# Side-chain swaps in a nanobody designed against a thioredoxin

The target is thioredoxin from the thioautotrophic gill symbiont of Bathymodiolus thermophilus.

Target sequence: MAVLELNKSNFDDTIQKNDIVVLDFWAPWCGPCKQFAPTYDAVSEKISDVVFAKINTEDEQELGAQFQIRSIPTLMIFREQIAIFSQPGALSGADLEAVIKKAQELDMDKVREEIAKNQKDG

Starting nanobody, the initial template (numbered sequentially, not by an antibody scheme): DVQLVESGGGLVQAGGSLRVSCAASGRTDGTYAMGWFRQAPGKEREFVAAIFLLSDSTYYADSVKGRFTISRDSAKNTVYLQMNSLKPEDTAVYYCAAISYGVDLNYQREESYAYWGQGTQVTVSS

Predicted complex (target, then binder):
Amino acid sequence: MAVLELNKSNFDDTIQKNDIVVLDFWAPWCGPCKQFAPTYDAVSEKISDVVFAKINTEDEQELGAQFQIRSIPTLMIFREQIAIFSQPGALSGADLEAVIKKAQELDMDKVREEIAKNQKDG
Amino acid sequence: DVQLVESGGGLVQAGGSLRVSCAASGRTDGTYAMGWFRQAPGKEREFVAAIFLLSDSTYYADSVKGRFTISRDSAKNTVYLQMNSLKPEDTAVYYCAAISYGVDLNYQREESYAYWGQGTQVTVSS
Repeated sequence: MAVLELNKSNFDDTIQKNDIVVLDFWAPWCGPCKQFAPTYDAVSEKISDVVFAKINTEDEQELGAQFQIRSIPTLMIFREQIAIFSQPGALSGADLEAVIKKAQELDMDKVREEIAKNQKDG
Repeated sequence: DVQLVESGGGLVQAGGSLRVSCAASGRTDGTYAMGWFRQAPGKEREFVAAIFLLSDSTYYADSVKGRFTISRDSAKNTVYLQMNSLKPEDTAVYYCAAISYGVDLNYQREESYAYWGQGTQVTVSS
């Protein structure tokens, strides 16, 4: 599946309508981001049923700020509209594949229970 | 934190229209989405509509699609729910709620919404 370019106009629809979305926050001036791009693209071609997306933080400064992106590249993974992975830095292809497989195997009922428990305070 | 105050509820005849408003104040800069929920007497609270603040994309429960419109005025930090072709089964307390950017962004789940208003009563008579 081709890597989707996300922006403020399609971000919400993409998150809301897909089970798993992988996000690469990057910028054209970022050397490490450009070095990572071929790895990201290769993994995206290996894994179906997962949306791979990228966000150019120069064009989408508000999205970057809202997710508190302080360094690039940063990878995030949403499963069922829940951010289950957020890490600064690139990953090897093998590590990215492994994290995505773990995301596919998560018990999302348990994840939602943990989030609800941490949010409730009375 | 975000404070939400609903207004505009009231009594309206079936087939009529009503607009409710939700004014947001406080630290609103981290808000991902705002939505409306409703709770009829003796029933569970249910999702009605949501709007995403960066995109202005809107989503509706099937029971209100085509009759209700959610919109916002970003200058006033206010979200509106225009309710047309009202039916007695639309009678409920209507709650405004907000999702912050963060971990859970599912607009349909009550648990995703960190902030809630006190609600405004809408009563539709036959």

All structures and effects reported here come from computational prediction rather than measurement.

## Step 1: Y32→N and E110→A

In terms of predicted binding, Y32→N with E110→A is a setback from the template. Y32, in CDR1, rests against target F11 and D12 and hydrogen-bonds to Q16, whereas E110, in CDR3, has no consistent partner. The variant cannot be placed reliably on the target. Loss of the aromatic ring is the likelier cause, although the swaps are not separated.

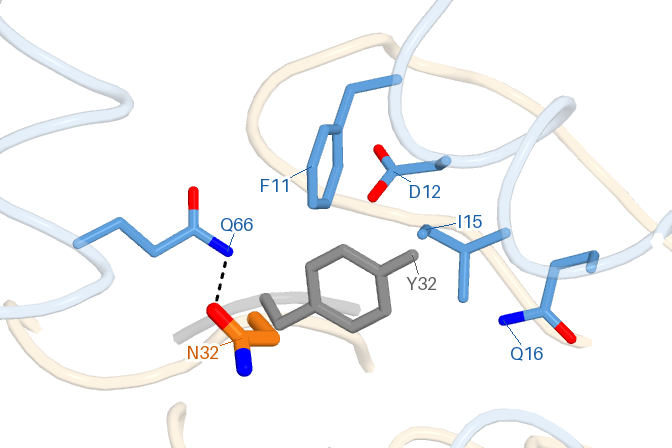
Binder Y32→N near target F11, D12, Q16 and Q66, with the old side chain in gray, the new one in orange and target residues in blue. Each close-up shows one of several predicted models, with close polar atoms joined by dashes; the text counts only contacts that most of the models share.

## Step 2: F52→L

With F52→L, the binder is predicted to underperform the template. The CDR2 phenylalanine lies against D12 and Q16 on a target helix, and with leucine no dependable binding mode emerges. Both side chains are hydrophobic, which suggests that the broad, flat face of the ring matters here.

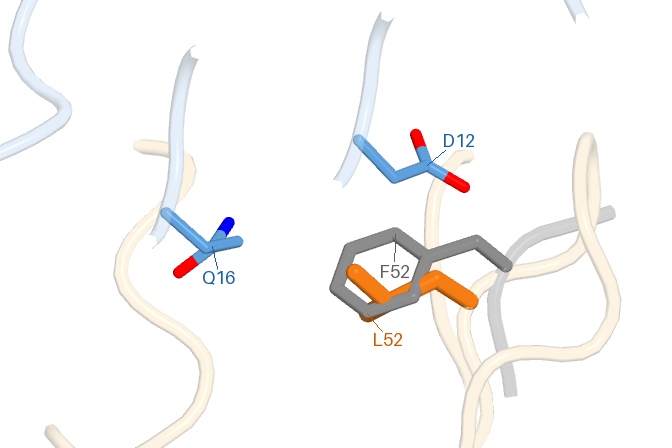
Binder F52→L beside target D12 and Q16.

## Step 3: D104→W and R109→D

Placing D104→W and R109→D in the template shifts modelled binding unfavorably. In CDR3, D104 contacts target I82, and R109 lies against target R112 despite their like charges. A larger hydrophobic group and an opposite charge look suited to those partners, yet the variant's position becomes uncertain. Either swap could be responsible.

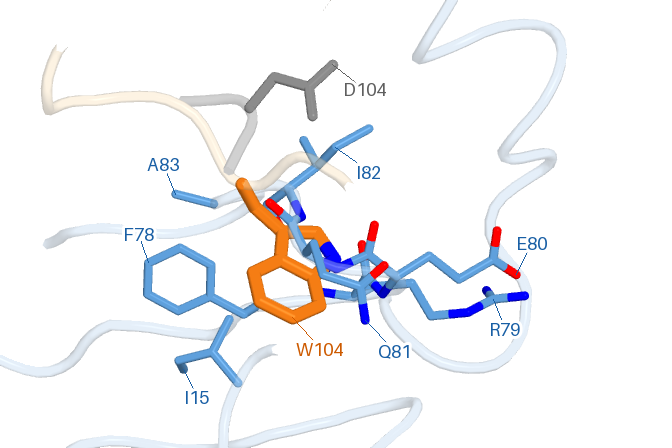
Binder D104→W, laid onto the earlier design's pose, near target F78, Q81, I82 and A83.

## Step 4: Y32→N and Q108→R

For computed binding, Y32→N with Q108→R is a loss relative to the template. Q108, in CDR3, has no stable contact to give up, but the binder again loses the tyrosine that meets target F11, D12 and Q16. No reliable complex results. The swap shared with step 1 points toward Y32→N as the cause without isolating it.

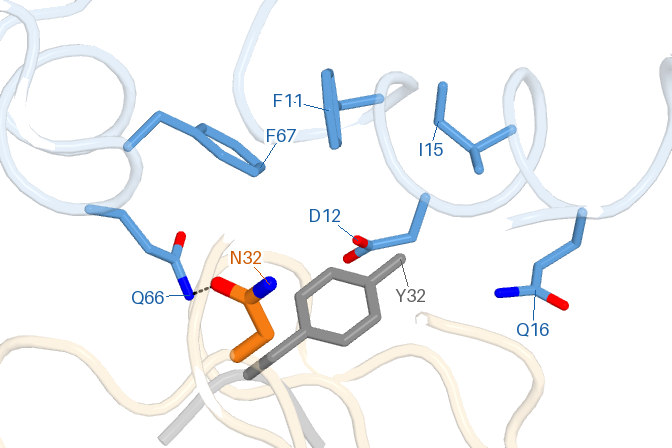
Binder Y32→N among target F11, D12, Q16, Q66 and F67.

## Step 5: D104→G

Carrying D104→G, the binder is expected to perform worse than the template. The swap removes the side chain of a residue that touches target I82, and the binding geometry is no longer well defined. Glycine may also loosen CDR3 between V103 and L105, whose backbones pair with target A83 and Q81, respectively.

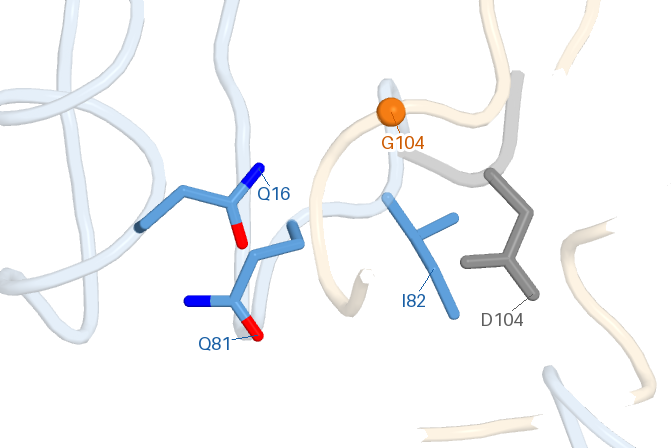
Binder D104→G, superimposed on the earlier design's pose, with target Q16, Q81 and I82.

## Step 6: D29→K

Introducing D29→K produces a large favorable shift in predicted binding, and the variant becomes the template. This CDR1 position makes a backbone hydrogen bond to target Q66 with either side chain, while elsewhere binder S55 loses contact with target S9. The contacts do not explain the gain. Longer-range electrostatics might, since a positive charge replaces a negative one and the target site includes acidic D12, D13 and E62.

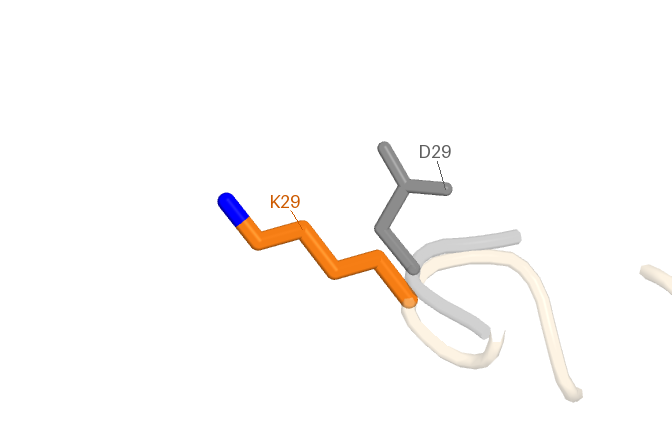
Binder D29→K, with no target residue near enough to be drawn.

## Step 7: Y32→Q

In modelled binding, Y32→Q is a decline from the template. Glutamine gives up the tyrosine's contacts with target F11 and D12 and its hydrogen bond to Q16, settling against Q66 instead. Binder S55 regains target S9, but binder Y101 loses target F67. This lone swap suggests that a flexible amide cannot replace the packing surface of the ring.

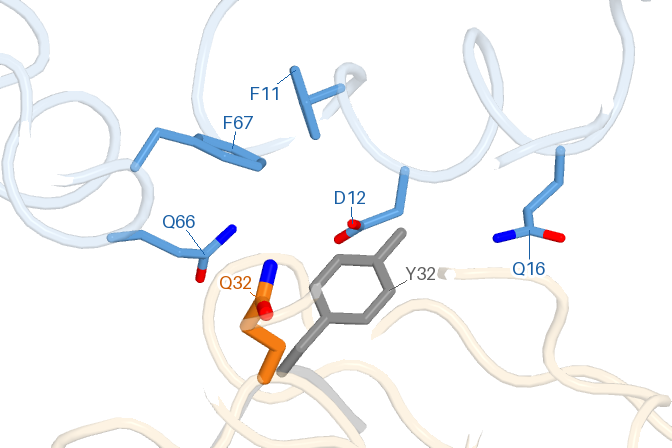
Binder Y32→Q with target F11, D12, Q16, Q66 and F67.

## Step 8: Y101→R and L105→Y

With Y101→R and L105→Y, the binder is predicted to outperform the template, and both CDR3 swaps are carried forward. Where Y101 lies against target Q66 and F67, arginine hydrogen-bonds to the Q66 backbone and contacts Q68. Y105 keeps the leucine's packing with target F67 and F78, along with its backbone hydrogen bonds to Q16 and Q81.

Binder Y32 also rearranges, gaining contact with target Q66 and F67 while losing F11 and the hydrogen bond to Q16. Binder S55 again touches target S9. The arginine's new hydrogen bond and an aromatic ring beside the target phenylalanines are both plausible benefits, but neither swap can be credited alone.

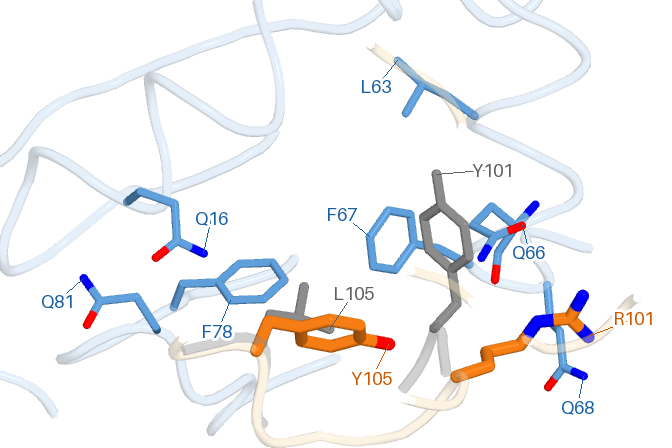
Binder L105→Y and Y101→R with target Q16, Q66, F67, Q68, F78 and Q81.

## Step 9: S55→P

Placed in the new template, S55→P shifts computed binding sharply for the worse. The CDR2 serine touches target S9 and D12 and hydrogen-bonds to the latter, whereas the proline variant has no trustworthy placement. Proline lacks both a hydroxyl and a backbone NH, so it probably forfeits that bond and may also distort the loop.

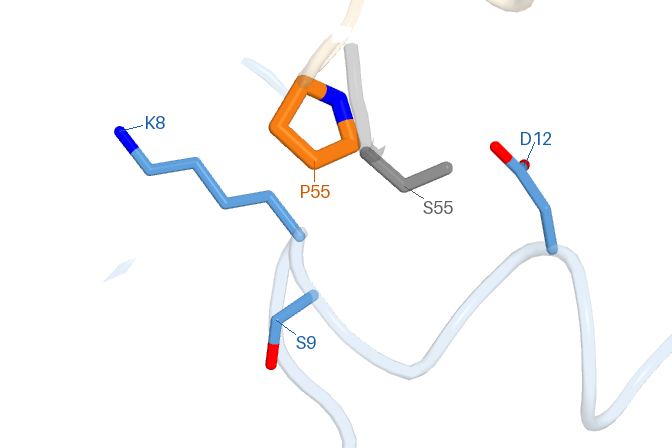
Binder S55→P beside target K8, S9 and D12.

## Step 10: Y105→Q

In terms of predicted binding, Y105→Q is a large setback. The backbone hydrogen bonds to target Q16 and Q81 persist, but packing with F67 and F78 disappears. Binder Y32 loses target D12 and F67 and bonds to the Q66 backbone, while binder R101 reaches target Q119. Backbone bonding thus appears insufficient without a side chain that covers the hydrophobic patch.

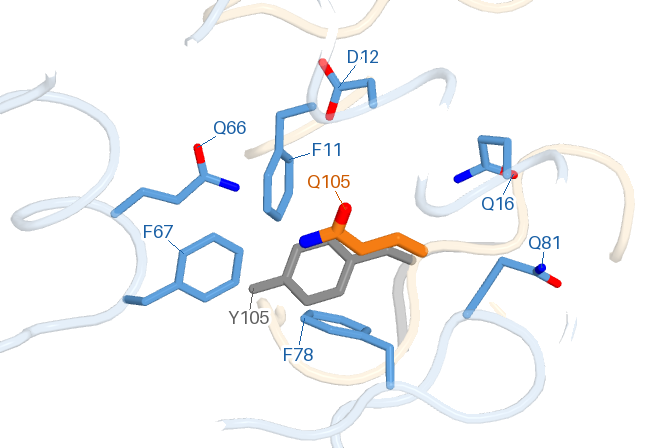
Binder Y105→Q near target Q16, F67, F78 and Q81.

## Step 11: R101→S and Y105→Q

With R101→S and Y105→Q, the binder is expected to fall far short of the template. Serine loses the arginine's interactions with target Q66 and Q68 and only grazes Q119. Glutamine again keeps the backbone bonds without engaging target F67 or F78, and binder Y32 trades target D12 for the Q66 backbone. Because Y105→Q alone is already very costly, the share due to R101→S is unclear.

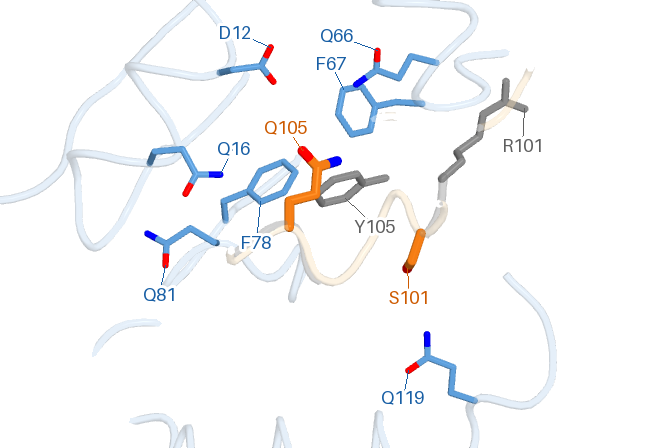
Binder Y105→Q and R101→S with target Q66, F67, F78, Q81 and Q119.

## Step 12: F52→Y and R109→W

Adding F52→Y and R109→W to the template causes a large unfavorable shift in modelled binding. The first swap adds a hydroxyl to the ring that meets target D12 and Q16, and the second puts a rigid indole in place of the arginine beside target R112. Either could crowd its neighbors, but the complex is too uncertain to show new contacts or assign a cause.

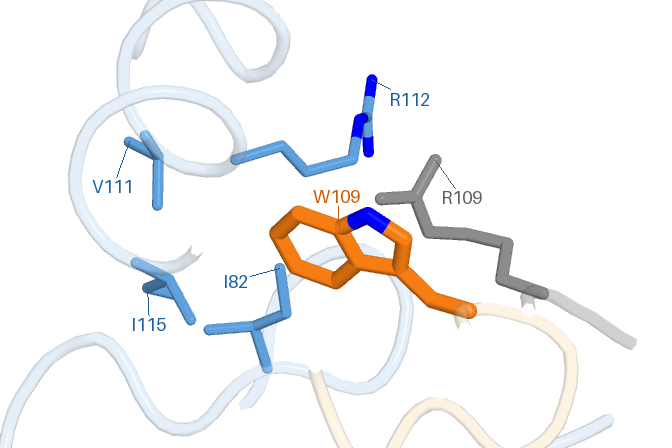
Binder R109→W near target I82, V111, R112 and I115.

## Step 13: Y32→S and Y107→L

For computed binding, Y32→S with Y107→L is a major loss. In the template, Y32 hydrogen-bonds to target D12 and lies against D12, Q66 and F67, while Y107, in CDR3, contacts target Q16. The variant finds no convincing orientation. Serine is probably too short to span the tyrosine's partners, though losing the ring at binder position 107 may contribute.

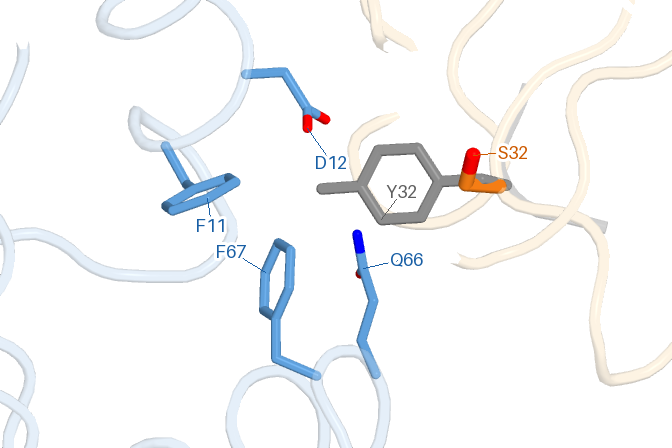
Binder Y32→S with target F11, D12, Q66 and F67.

## Step 14: Y105→I

Carrying Y105→I, the binder is predicted to underperform the template by a wide margin. Isoleucine retains the backbone hydrogen bonds and touches target I15, F78 and Q81, but not F67. Binder Y32 and S55 also lose packing with target D12, as does binder Y59 with target Q16. Hydrophobicity alone seems inadequate, since leucine and tyrosine both reach target F67 and this β-branched residue does not.

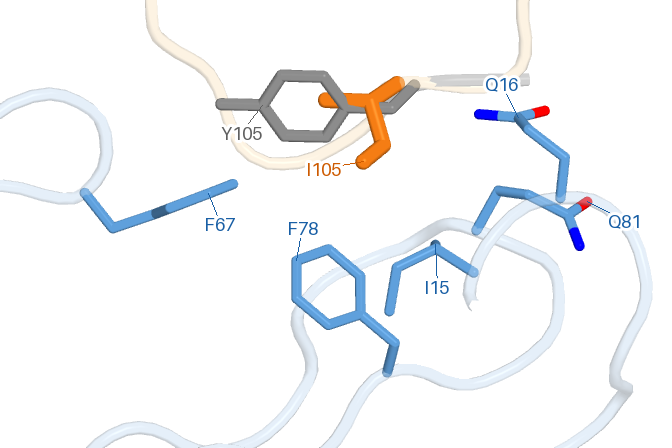
Binder Y105→I among target I15, Q16, F67, F78 and Q81.

## Step 15: R109→D

On its own, R109→D moves expected binding far below that of the template. The arginine sits against target R112, so reversing its charge could in principle create a salt bridge, yet no well-defined complex emerges. The long arginine side chain may supply packing that aspartate cannot, or added negative charge may suit this acidic target poorly. The contacts do not settle the question.

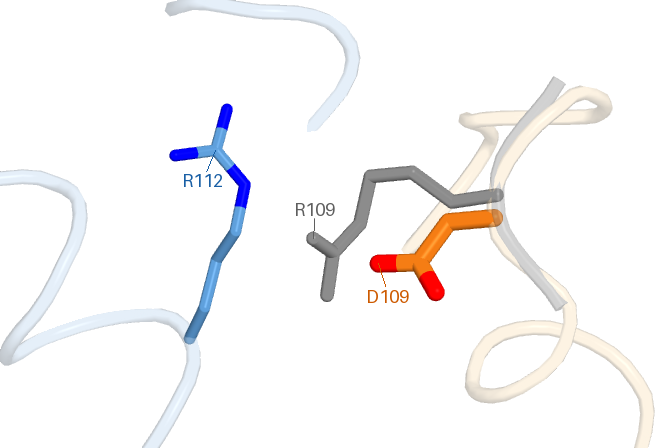
Binder R109→D beside target R112.

## Step 16: Y105→V

In modelled binding, Y105→V is a decline from the template. Valine keeps the backbone hydrogen bonds and contacts target F78 and Q81, but it too misses F67, a likely reason for the loss. Binder S55 and Y59 lose packing with target D12 and Q16, respectively. The penalty is smaller than with isoleucine, perhaps because binder Y32 stays against target D12.

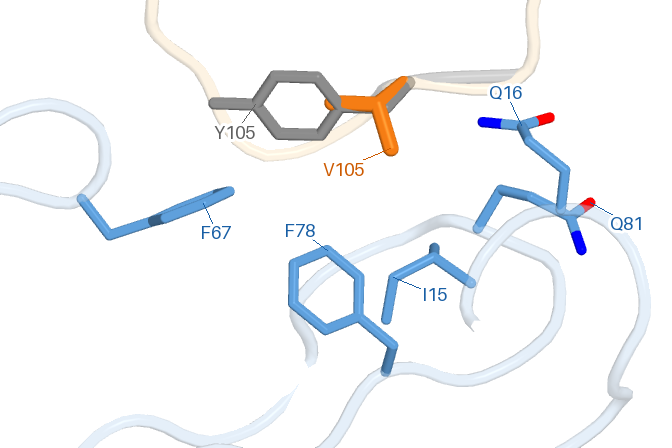
Binder Y105→V among target I15, Q16, F67, F78 and Q81.

## Step 17: S55→D and Y59→G

With S55→D and Y59→G, the binder is predicted to perform far worse than the template. In CDR2, S55 hydrogen-bonds to target D12, while Y59 bonds to the side chain and backbone of target D13 and rests against Q16. The variant cannot be positioned with confidence. Aspartate probably repels target D12, and glycine removes the side chain that reaches D13, but their effects cannot be separated.

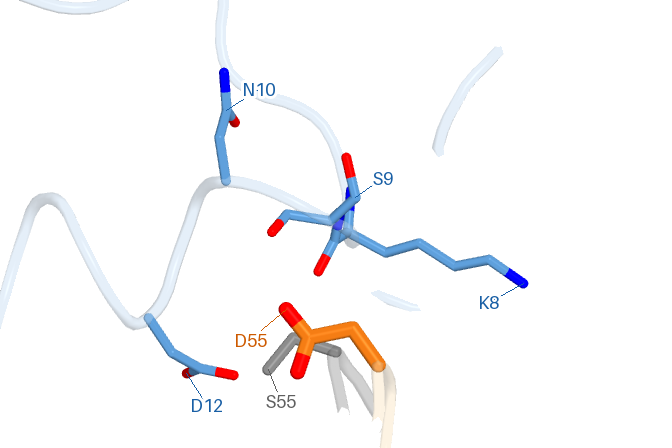
Binder S55→D, laid onto the earlier design's pose, near target K8, S9, N10 and D12.

## Final design

The best design is the template from step 8. It carries D29→K, Y101→R and L105→Y and is predicted to bind far better than the starting nanobody, with a confidently modelled interface.

Final sequence: DVQLVESGGGLVQAGGSLRVSCAASGRTKGTYAMGWFRQAPGKEREFVAAIFLLSDSTYYADSVKGRFTISRDSAKNTVYLQMNSLKPEDTAVYYCAAISRGVDYNYQREESYAYWGQGTQVTVSS

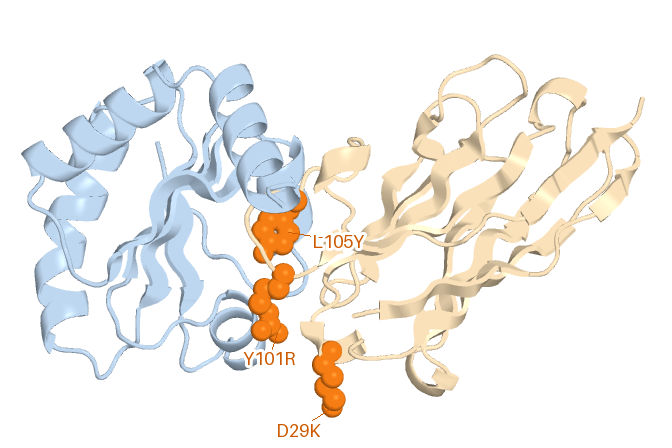
The whole final complex, with the target in pale blue, the binder in pale orange and side chains that differ from the start as orange spheres.

## What this target wants from a binder

The predictions favor a CDR3 whose backbone pairs with target A83 and Q81 through binder positions 103 and 105. The side chain at 105 does best when it reaches both target F67 and F78, and tyrosine there with arginine at 101 is the best combination tried. In CDR1, lysine is strongly preferred to aspartate at 29, possibly for its charge.

Along the target helix bearing D12, D13 and Q16, the predictions favor aromatic rings and hydroxyl groups, supplied by binder Y32, F52, S55 and Y59. Single swaps support the first three, whereas Y59 is changed only in a pair.

The computed results argue against glutamine or β-branched residues at binder position 105, smaller polar residues at 32, leucine at 52, proline at 55 and glycine at 104. They also favor keeping binder R109 over an aspartate, despite the like charge of neighboring target R112.